The target is 3-hydroxybutyryl-CoA dehydratase from Pseudomonadota.

Target sequence: MEKSFITDDLRKRVGSELGRAEYEIEKGRIRSLADATLDDNPLYQDGEVARGSRYGGMIAPPAIVWPIIPPQMDWYVTQYDFPLKRLLNAGFEQELFEPVRPGDRLTGVVTLAELEEKEGRIGHMVFFHFDVVWTNQRDQKVMSLRQSFIKY

Starting binder sequence: SNLEVDVDVEKLSDDTVKLRYRFVNPKTGKSYNGSVTVHDPDDDVPKKDVRKLSPENLMKNPEVRRYVEAIKEQLESDDDDLEEIFNDDL

A model of the two together, with the target as the first chain:
Amino acid sequence: MEKSFITDDLRKRVGSELGRAEYEIEKGRIRSLADATLDDNPLYQDGEVARGSRYGGMIAPPAIVWPIIPPQMDWYVTQYDFPLKRLLNAGFEQELFEPVRPGDRLTGVVTLAELEEKEGRIGHMVFFHFDVVWTNQRDQKVMSLRQSFIKY
Amino acid sequence: SNLEVDVDVEKLSDDTVKLRYRFVNPKTGKSYNGSVTVHDPDDDVPKKDVRKLSPENLMKNPEVRRYVEAIKEQLESDDDDLEEIFNDDL
């Protein structure tokens, strides 16, 4: 195949911010997530163990990243008009840095981090790699996520 | 409902642990991979968290369910093309 499905306009978006959203993290949201995952880790509870830990209080579990992904990623996955119409989830890589605490205000920033084009037995494939980076109200990085999708 | 989760824990350094998740349909061998890298982890956190990041438990949270549901549907699909993609040889 001599022609790329990655247009000049799409290629120019690589490395740029696609959008951002702000989230206030409440104790109840942390408890709801921990309960739903059956995660009884005392760090995710407002109690004596969490207060005595090196964190000095309750923190959020790693799964908190999922409900706070800015919606602009979904737009590029599901609504962006692209020639290859089939979609696969191709994995994720999450990193945890500073803890997320009740009362934190997180800003999540979505970037189109990479595009890869491959050809195989099933035809042409384009890999979309999105980065989301969350910072708290003190400008500290708390989490990042690379989420990958394949259009084919 | 029949997905299996394989978890591998790797200490990358004194201050960094990586958990690798492989979500597997045991009937077909189709899989989906993810990882969580924890910087400066509490000594107890990795041991407790490994068992609790199952797809079934995550499906109970409506804010997370849509992502997990899509992965489950993908792994339960009869489309053999998915196997080729995830085997890294294309």
């Amino acid at each position: 195949m001599e022609k790329s499905f990655i247009t000049d306009d799409l290629r120019k978006r690589v490395g740029s911010e696609l959008g951002r959203a702000e989230y206030e993290i409440e104790k109840g949201r942390i408890r709801s997530l921990a309960d739903a995952t059956l995660d009884d880790n005392p760090l995710y509870q407002d109690g004596e163990v969490a207060r005595g830990s090196r964190y000095g209080g309750m923190i959020a579990p790693p799964a908190i990243v999922w409900p706070i992904i800015p919606p602009q990623m979904d737009w590029y996955v599901t609504q962006y008009d692209f020639p290859l119409k089939r979609l696969l989830n191709a994995g994720f890589e999450q990193e945890l840095f500073e803890p997320v605490r009740p009362g934190d205000r997180l800003t999540g920033v979505v970037t189109l981090a990479e595009l890869e084009e491959k050809e195989g037995r099933i035809g042409h494939m384009v890999f979309f790699h999105f980065d989301v980076v969350w910072t708290n109200q003190r400008d500290q990085k708390v989490m990042s996520l690379r989420q990958s999708f394949i259009k084919y | 409902s029949n997905l299996e989760v394989d978890v591998d824990v790797e200490k990358l350094s004194d201050d960094t642990v990586k958990l690798r998740y492989r979500f597997v349909n045991p009937k077909t061998g189709k899989s989906y991979n993810g990882s969580v890298t924890v910087h400066d982890p509490d000594d107890d956190v990795p041991k407790k968290d490994v068992r609790k990041l199952s797809p079934e438990n995550l499906m109970k949270n409506p804010e997370v369910r849509r992502y997990v549901e899509a992965i489950k549907e993908q792994l339960e699909s009869d489309d053999d093309d998915l196997e080729e993609i995830f085997n890294d040889d294309l």

All structures are predictions, and each effect comes from comparing computed interfaces rather than from measurement.

The first round makes two swaps in the binder, Y32F and L90Q. Tyr32, on the third strand, lies against target residues Asn89 through Phe92, while the terminal Leu90 touches the target's Met125. The pair outperforms the start in silico and becomes the reference, the design on which further swaps are made. Phe32 keeps its neighbors except Ala90, Gln90 has no steady partner, and binder Tyr67 gains hydrogen bonds to target Asn89 and Gln147. Those bonds may explain the gain, but neither swap can be credited alone.

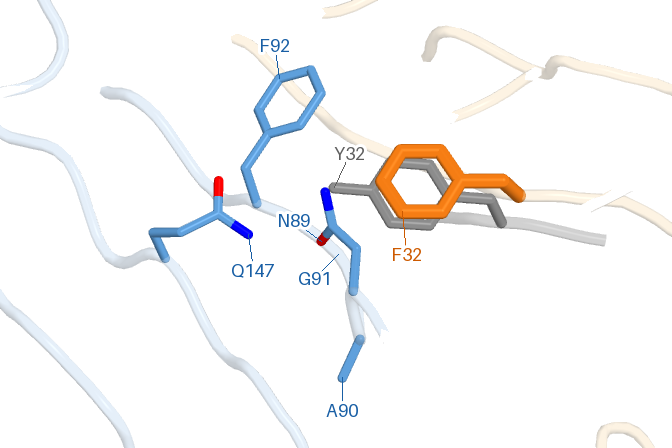
Y32F beside target Asn89 through Phe92 and Gln147, with the old side chain gray, the new one orange and target residues blue. Dashes in these pictures mark polar contacts in a single prediction; a bond that most other predictions lack is treated as absent in the text.

Next, L58I changes a leucine in the binder's first helix that rests on target Ala36. The result is a far poorer predicted binder. Ile58 only grazes Ala36, and binder Asp42 loses target Leu43, Tyr44 and Tyr55. Isoleucine branches close to the backbone, which probably fits this helical site badly.

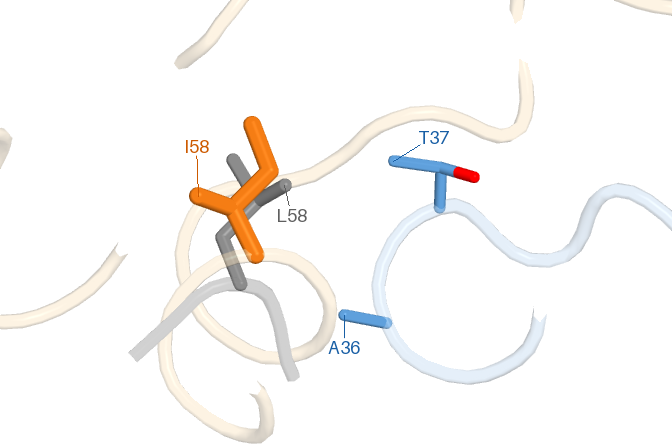
L58I beside target Ala36 and Thr37.

Y21E replaces a second-strand tyrosine that contacts target Ile64. By the model, this design is much less likely to bind. Glu21 merely brushes target Phe92, and binder Asp42 and Asp44 lose contacts. The likely cost is putting a charge where an aromatic ring covered nonpolar surface.

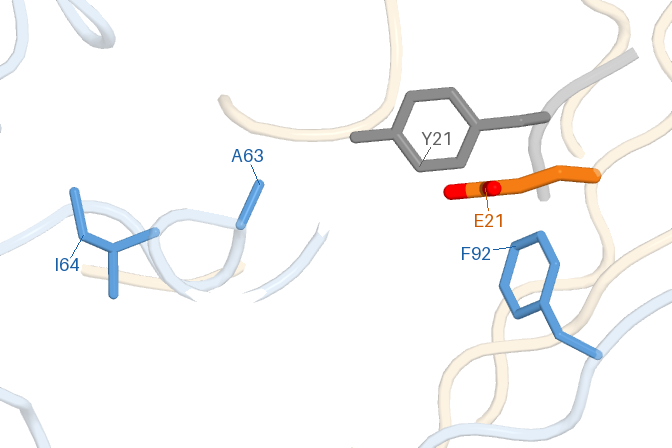
Y21E with target Ala63, Ile64 and Phe92.

L82A shortens a leucine in the binder's third helix that sits on target Leu88. The swap is computed to be unfavorable. Ala82 still reaches Leu88, and binder Ile85 joins it, but a methyl group presumably fills the space less well.

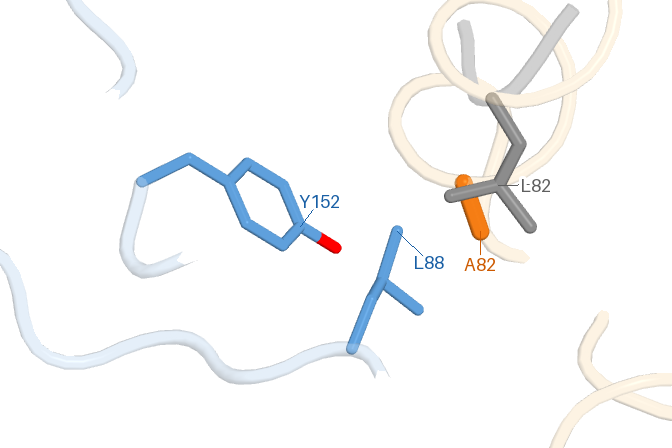
L82A near target Leu88 and Tyr152.

Round five pairs P41A with F86H. The binder's Pro41 makes a backbone hydrogen bond to target Arg54, and its third-helix Phe86 covers target Leu88, Ala90 and Ile150. Predicted binding is about unchanged, so the reference stands. Ala41 hardly reaches Arg54, and His86 retains only Leu88. A new backbone bond from binder Asp40 to Arg54 may offset some of the loss.

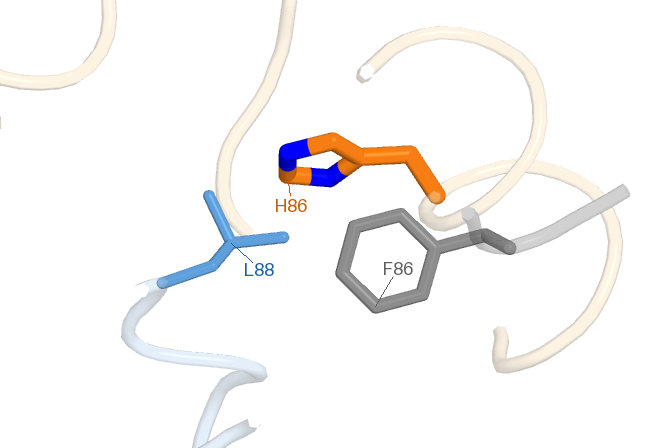
F86H beside target Leu88, with the old binder overlaid on the new pose.

D40E and I85S also come together. Binder Asp40, in a loop, forms a salt bridge with target Arg54, and Ile85 leans on target Ile122 and Met125. The variant performs on a par with the reference in silico and is not kept. Glu40 has no stable contact and Ser85 touches only Ile122, suggesting that neither lost interaction is essential.

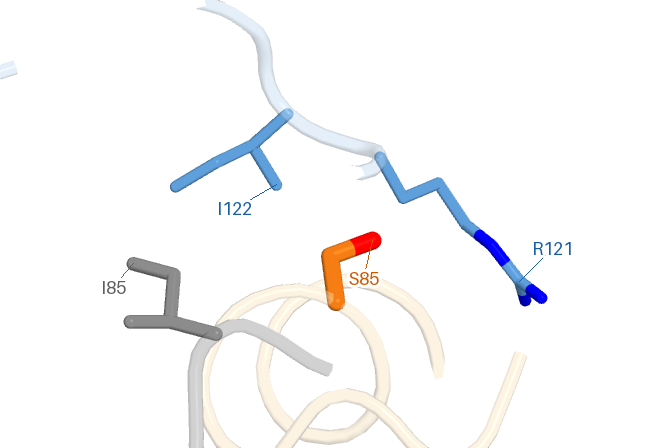
I85S near target Arg121 and Ile122, with the old binder overlaid on the new pose.

The next round combines N33Y and E63R. Binder Asn33 skims target Gly91 and Phe92, while Glu63, on the second helix, forms a salt bridge with target Arg29. The pair is computed to be roughly neutral and is set aside. Tyr33 stays peripheral, and Arg63 brings a like charge near Arg29 while touching target Pro67. The pose shifts, and new contacts, including a salt bridge from binder Lys52 to target Asp39, may compensate.

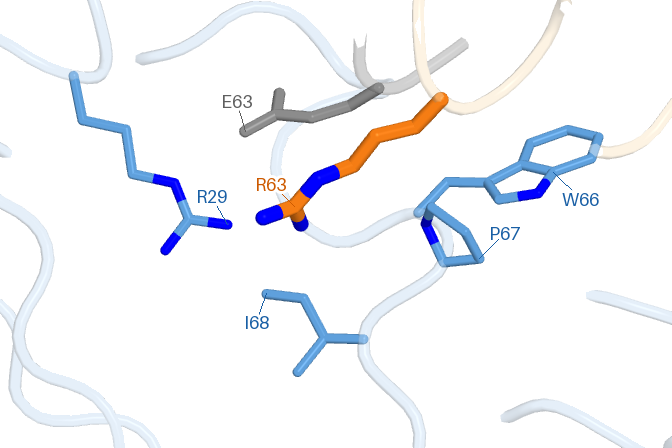
E63R with target Arg29, Trp66, Pro67 and Ile68, the old binder superposed on the new pose.

Q74G removes a second-helix side chain that lies on target Leu88 and Asn89 and hydrogen-bonds to the Asn89 backbone. It underperforms in silico. Gly74 scarcely meets Leu88, and binder Tyr67 also loses its bond to Asn89. The glutamine probably anchors this polar patch, and glycine may loosen the helix too.

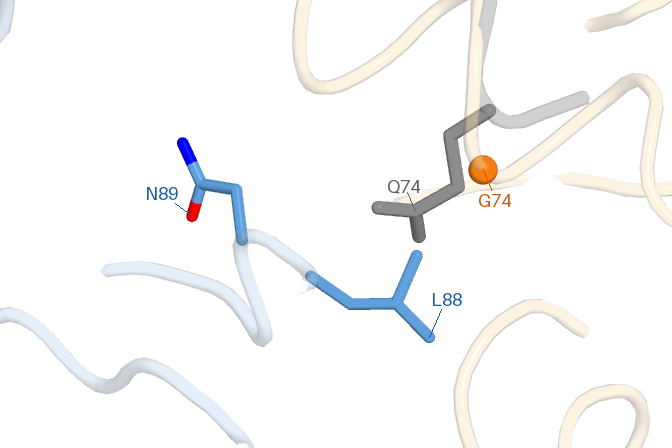
Q74G beside target Leu88 and Asn89.

D40G and E84P replace two binder acids, Asp40 in the loop and Glu84 in the third helix, which pair with target Arg54 and Arg121 respectively. This gives a poorer predicted binder. Neither new residue holds a contact, and the pose moves. Since the Asp40 bridge seemed dispensable in round six, proline in a helix or glycine's flexibility may matter more, though the two cannot be separated.

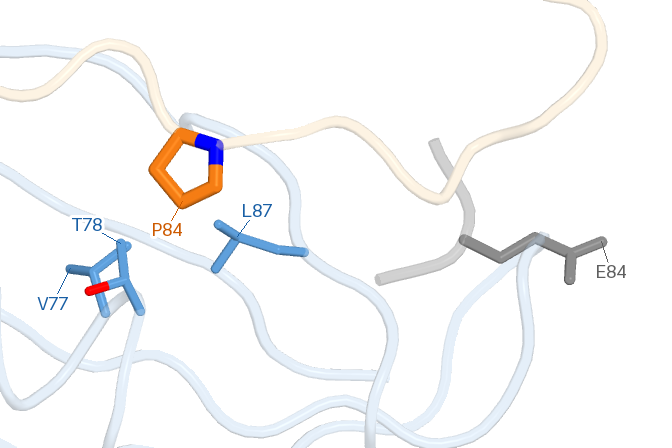
E84P with target Val77, Thr78 and Leu87, the old binder superposed on the new pose.

V45L enlarges a binder loop residue in glancing contact with target Asn41, Tyr44 and Pro62. By the model, it is about as likely to bind, and valine stays. Leu45 remains marginal. Binder Asp42 trades target Leu43 and Tyr44 for a salt bridge to Arg54, which binder Asp44 also engages, perhaps an even exchange.

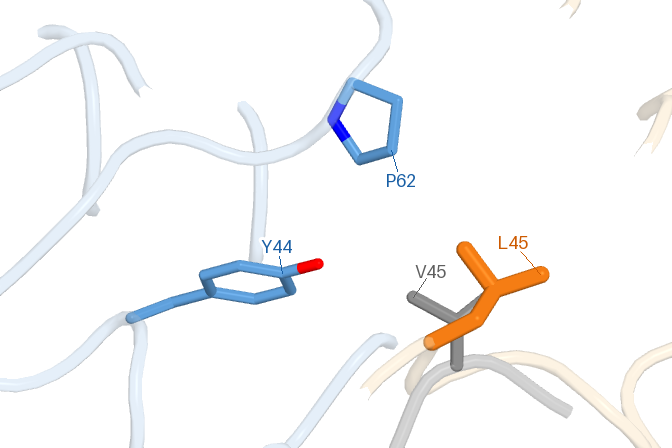
V45L near target Tyr44 and Pro62.

G34A adds a methyl group on the binder's third strand, where Gly34 just reaches target Phe92. The swap is computed to make little difference and is not retained. Ala34 now sits against Phe92, but binder Phe32 loses that contact, so one seems simply to replace the other.

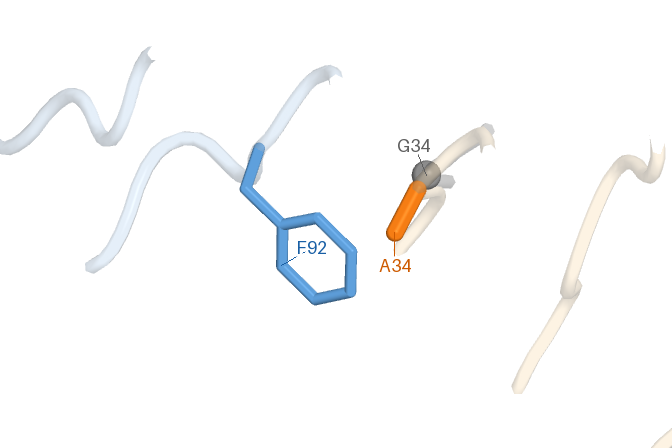
G34A beside target Phe92.

P41D returns to the binder loop proline whose backbone bonds to target Arg54. It is computed to be strongly unfavorable. Asp41 finds no steady partner, and binder Asp42 and Asp44 lose contacts. Alanine was tolerated here alongside F86H, so the trouble is probably the added charge, which could distort a loop already crowded with aspartates.

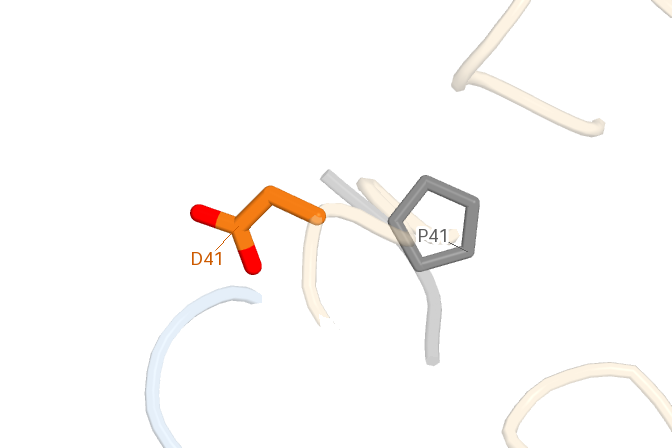
P41D with the old binder overlaid on the new pose and no target residue close enough to draw.

F86V trims the binder ring that covers target Leu88, Ala90 and Ile150. The variant is a comparable predicted binder, leaving the reference in place. Val86 keeps Leu88 and Ala90, and binder Asp81 picks up target Arg121. As with histidine, reaching Ile150 appears unnecessary.

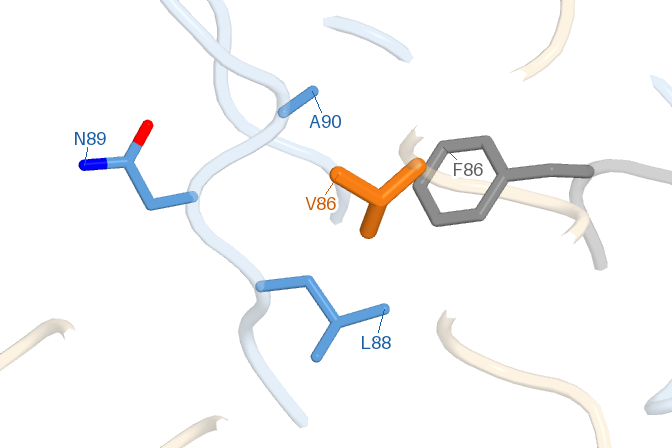
F86V with target Leu88, Asn89 and Ala90, the old binder superposed on the new pose.

N33Q and D81F alter the binder's Asn33, at the fringe of target Gly91 and Phe92, and its loop residue Asp81, which touches target Ile122. The pair roughly matches the reference in silico and is dropped. Gln33 stays at the fringe, while Phe81 spreads over target Ile122, Met125 and Tyr152. Binder Glu84 loses its salt bridge to target Arg121, which may cancel the extra packing.

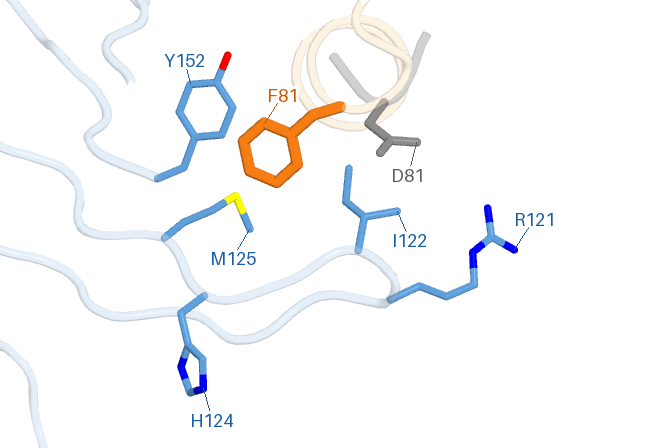
D81F among target Arg121, Ile122, His124, Met125 and Tyr152.

S54P changes a loop serine just before the binder's first helix, with no steady target contact. The design is more likely to bind, by the model, and becomes the reference. Pro54 rests on target Leu38. Binder Val38, Tyr67 and Ile71 gain contacts with target Leu96, Pro67 and Asn89 respectively, although some others lapse. Proline plausibly supplies nonpolar surface while stiffening the loop.

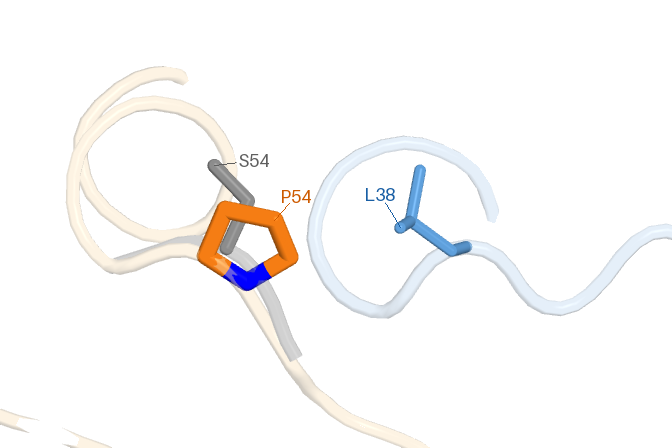
S54P beside target Leu38.

On that background, Y67F removes the hydroxyl from binder Tyr67, which nestles among target Trp66, Pro67, Ile69 and Phe92 and hydrogen-bonds to Asn89 and Gln147. The swap is computed to be about neutral, and tyrosine stays. Phe67 loses those bonds and Ile69 but keeps the other packing. The ring therefore seems to matter more than the hydroxyl, which weakens the hydrogen-bond explanation for round one.

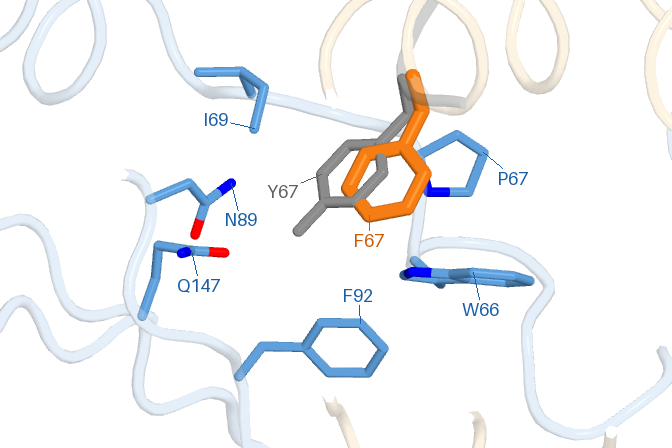
Y67F among target Trp66, Pro67, Ile69, Asn89, Phe92 and Gln147.

The best design overall carries Y32F, L90Q and S54P, and is a far better predicted binder than the start, with a confidently modelled interface.

Final binder sequence: SNLEVDVDVEKLSDDTVKLRYRFVNPKTGKSFNGSVTVHDPDDDVPKKDVRKLPPENLMKNPEVRRYVEAIKEQLESDDDDLEEIFNDDQ

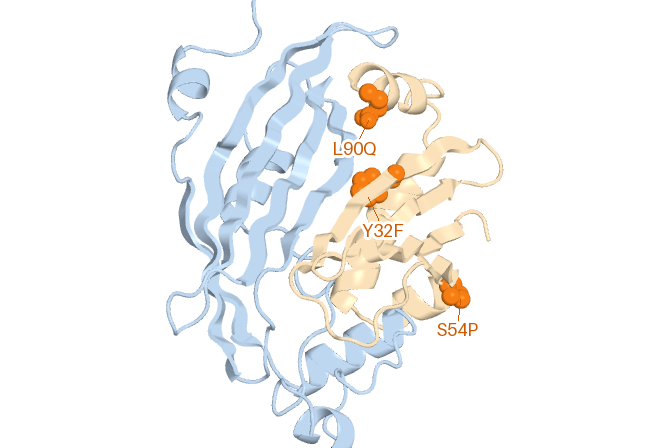
The final complex, with the target pale blue, the binder pale orange and side chains that differ from the start as orange spheres.

The predictions favor a binder that pairs a strand with the target's own. Binder Ser35, Thr37 and His39 make backbone hydrogen bonds along target Phe92, Gln94 and Leu96, though no round changes them. Around that strand, the favored binder side chains are an aromatic Tyr21, leucines at 58 and 82 facing target Thr37 and Leu88, Gln74 bonding to the backbone of target Asn89, and Pro54 on target Leu38. Binder Phe32 and Gln90 are supported only as a pair, and either tyrosine or phenylalanine serves at 67.

Binder positions 33, 34, 45, 63, 81, 85 and 86 tolerate the swaps tried, several only tested in pairs, without predicted gain. The models argue against an acid at binder position 21 or 41, isoleucine at 58, shortening 74 or 82, and combining glycine at 40 with proline at 84.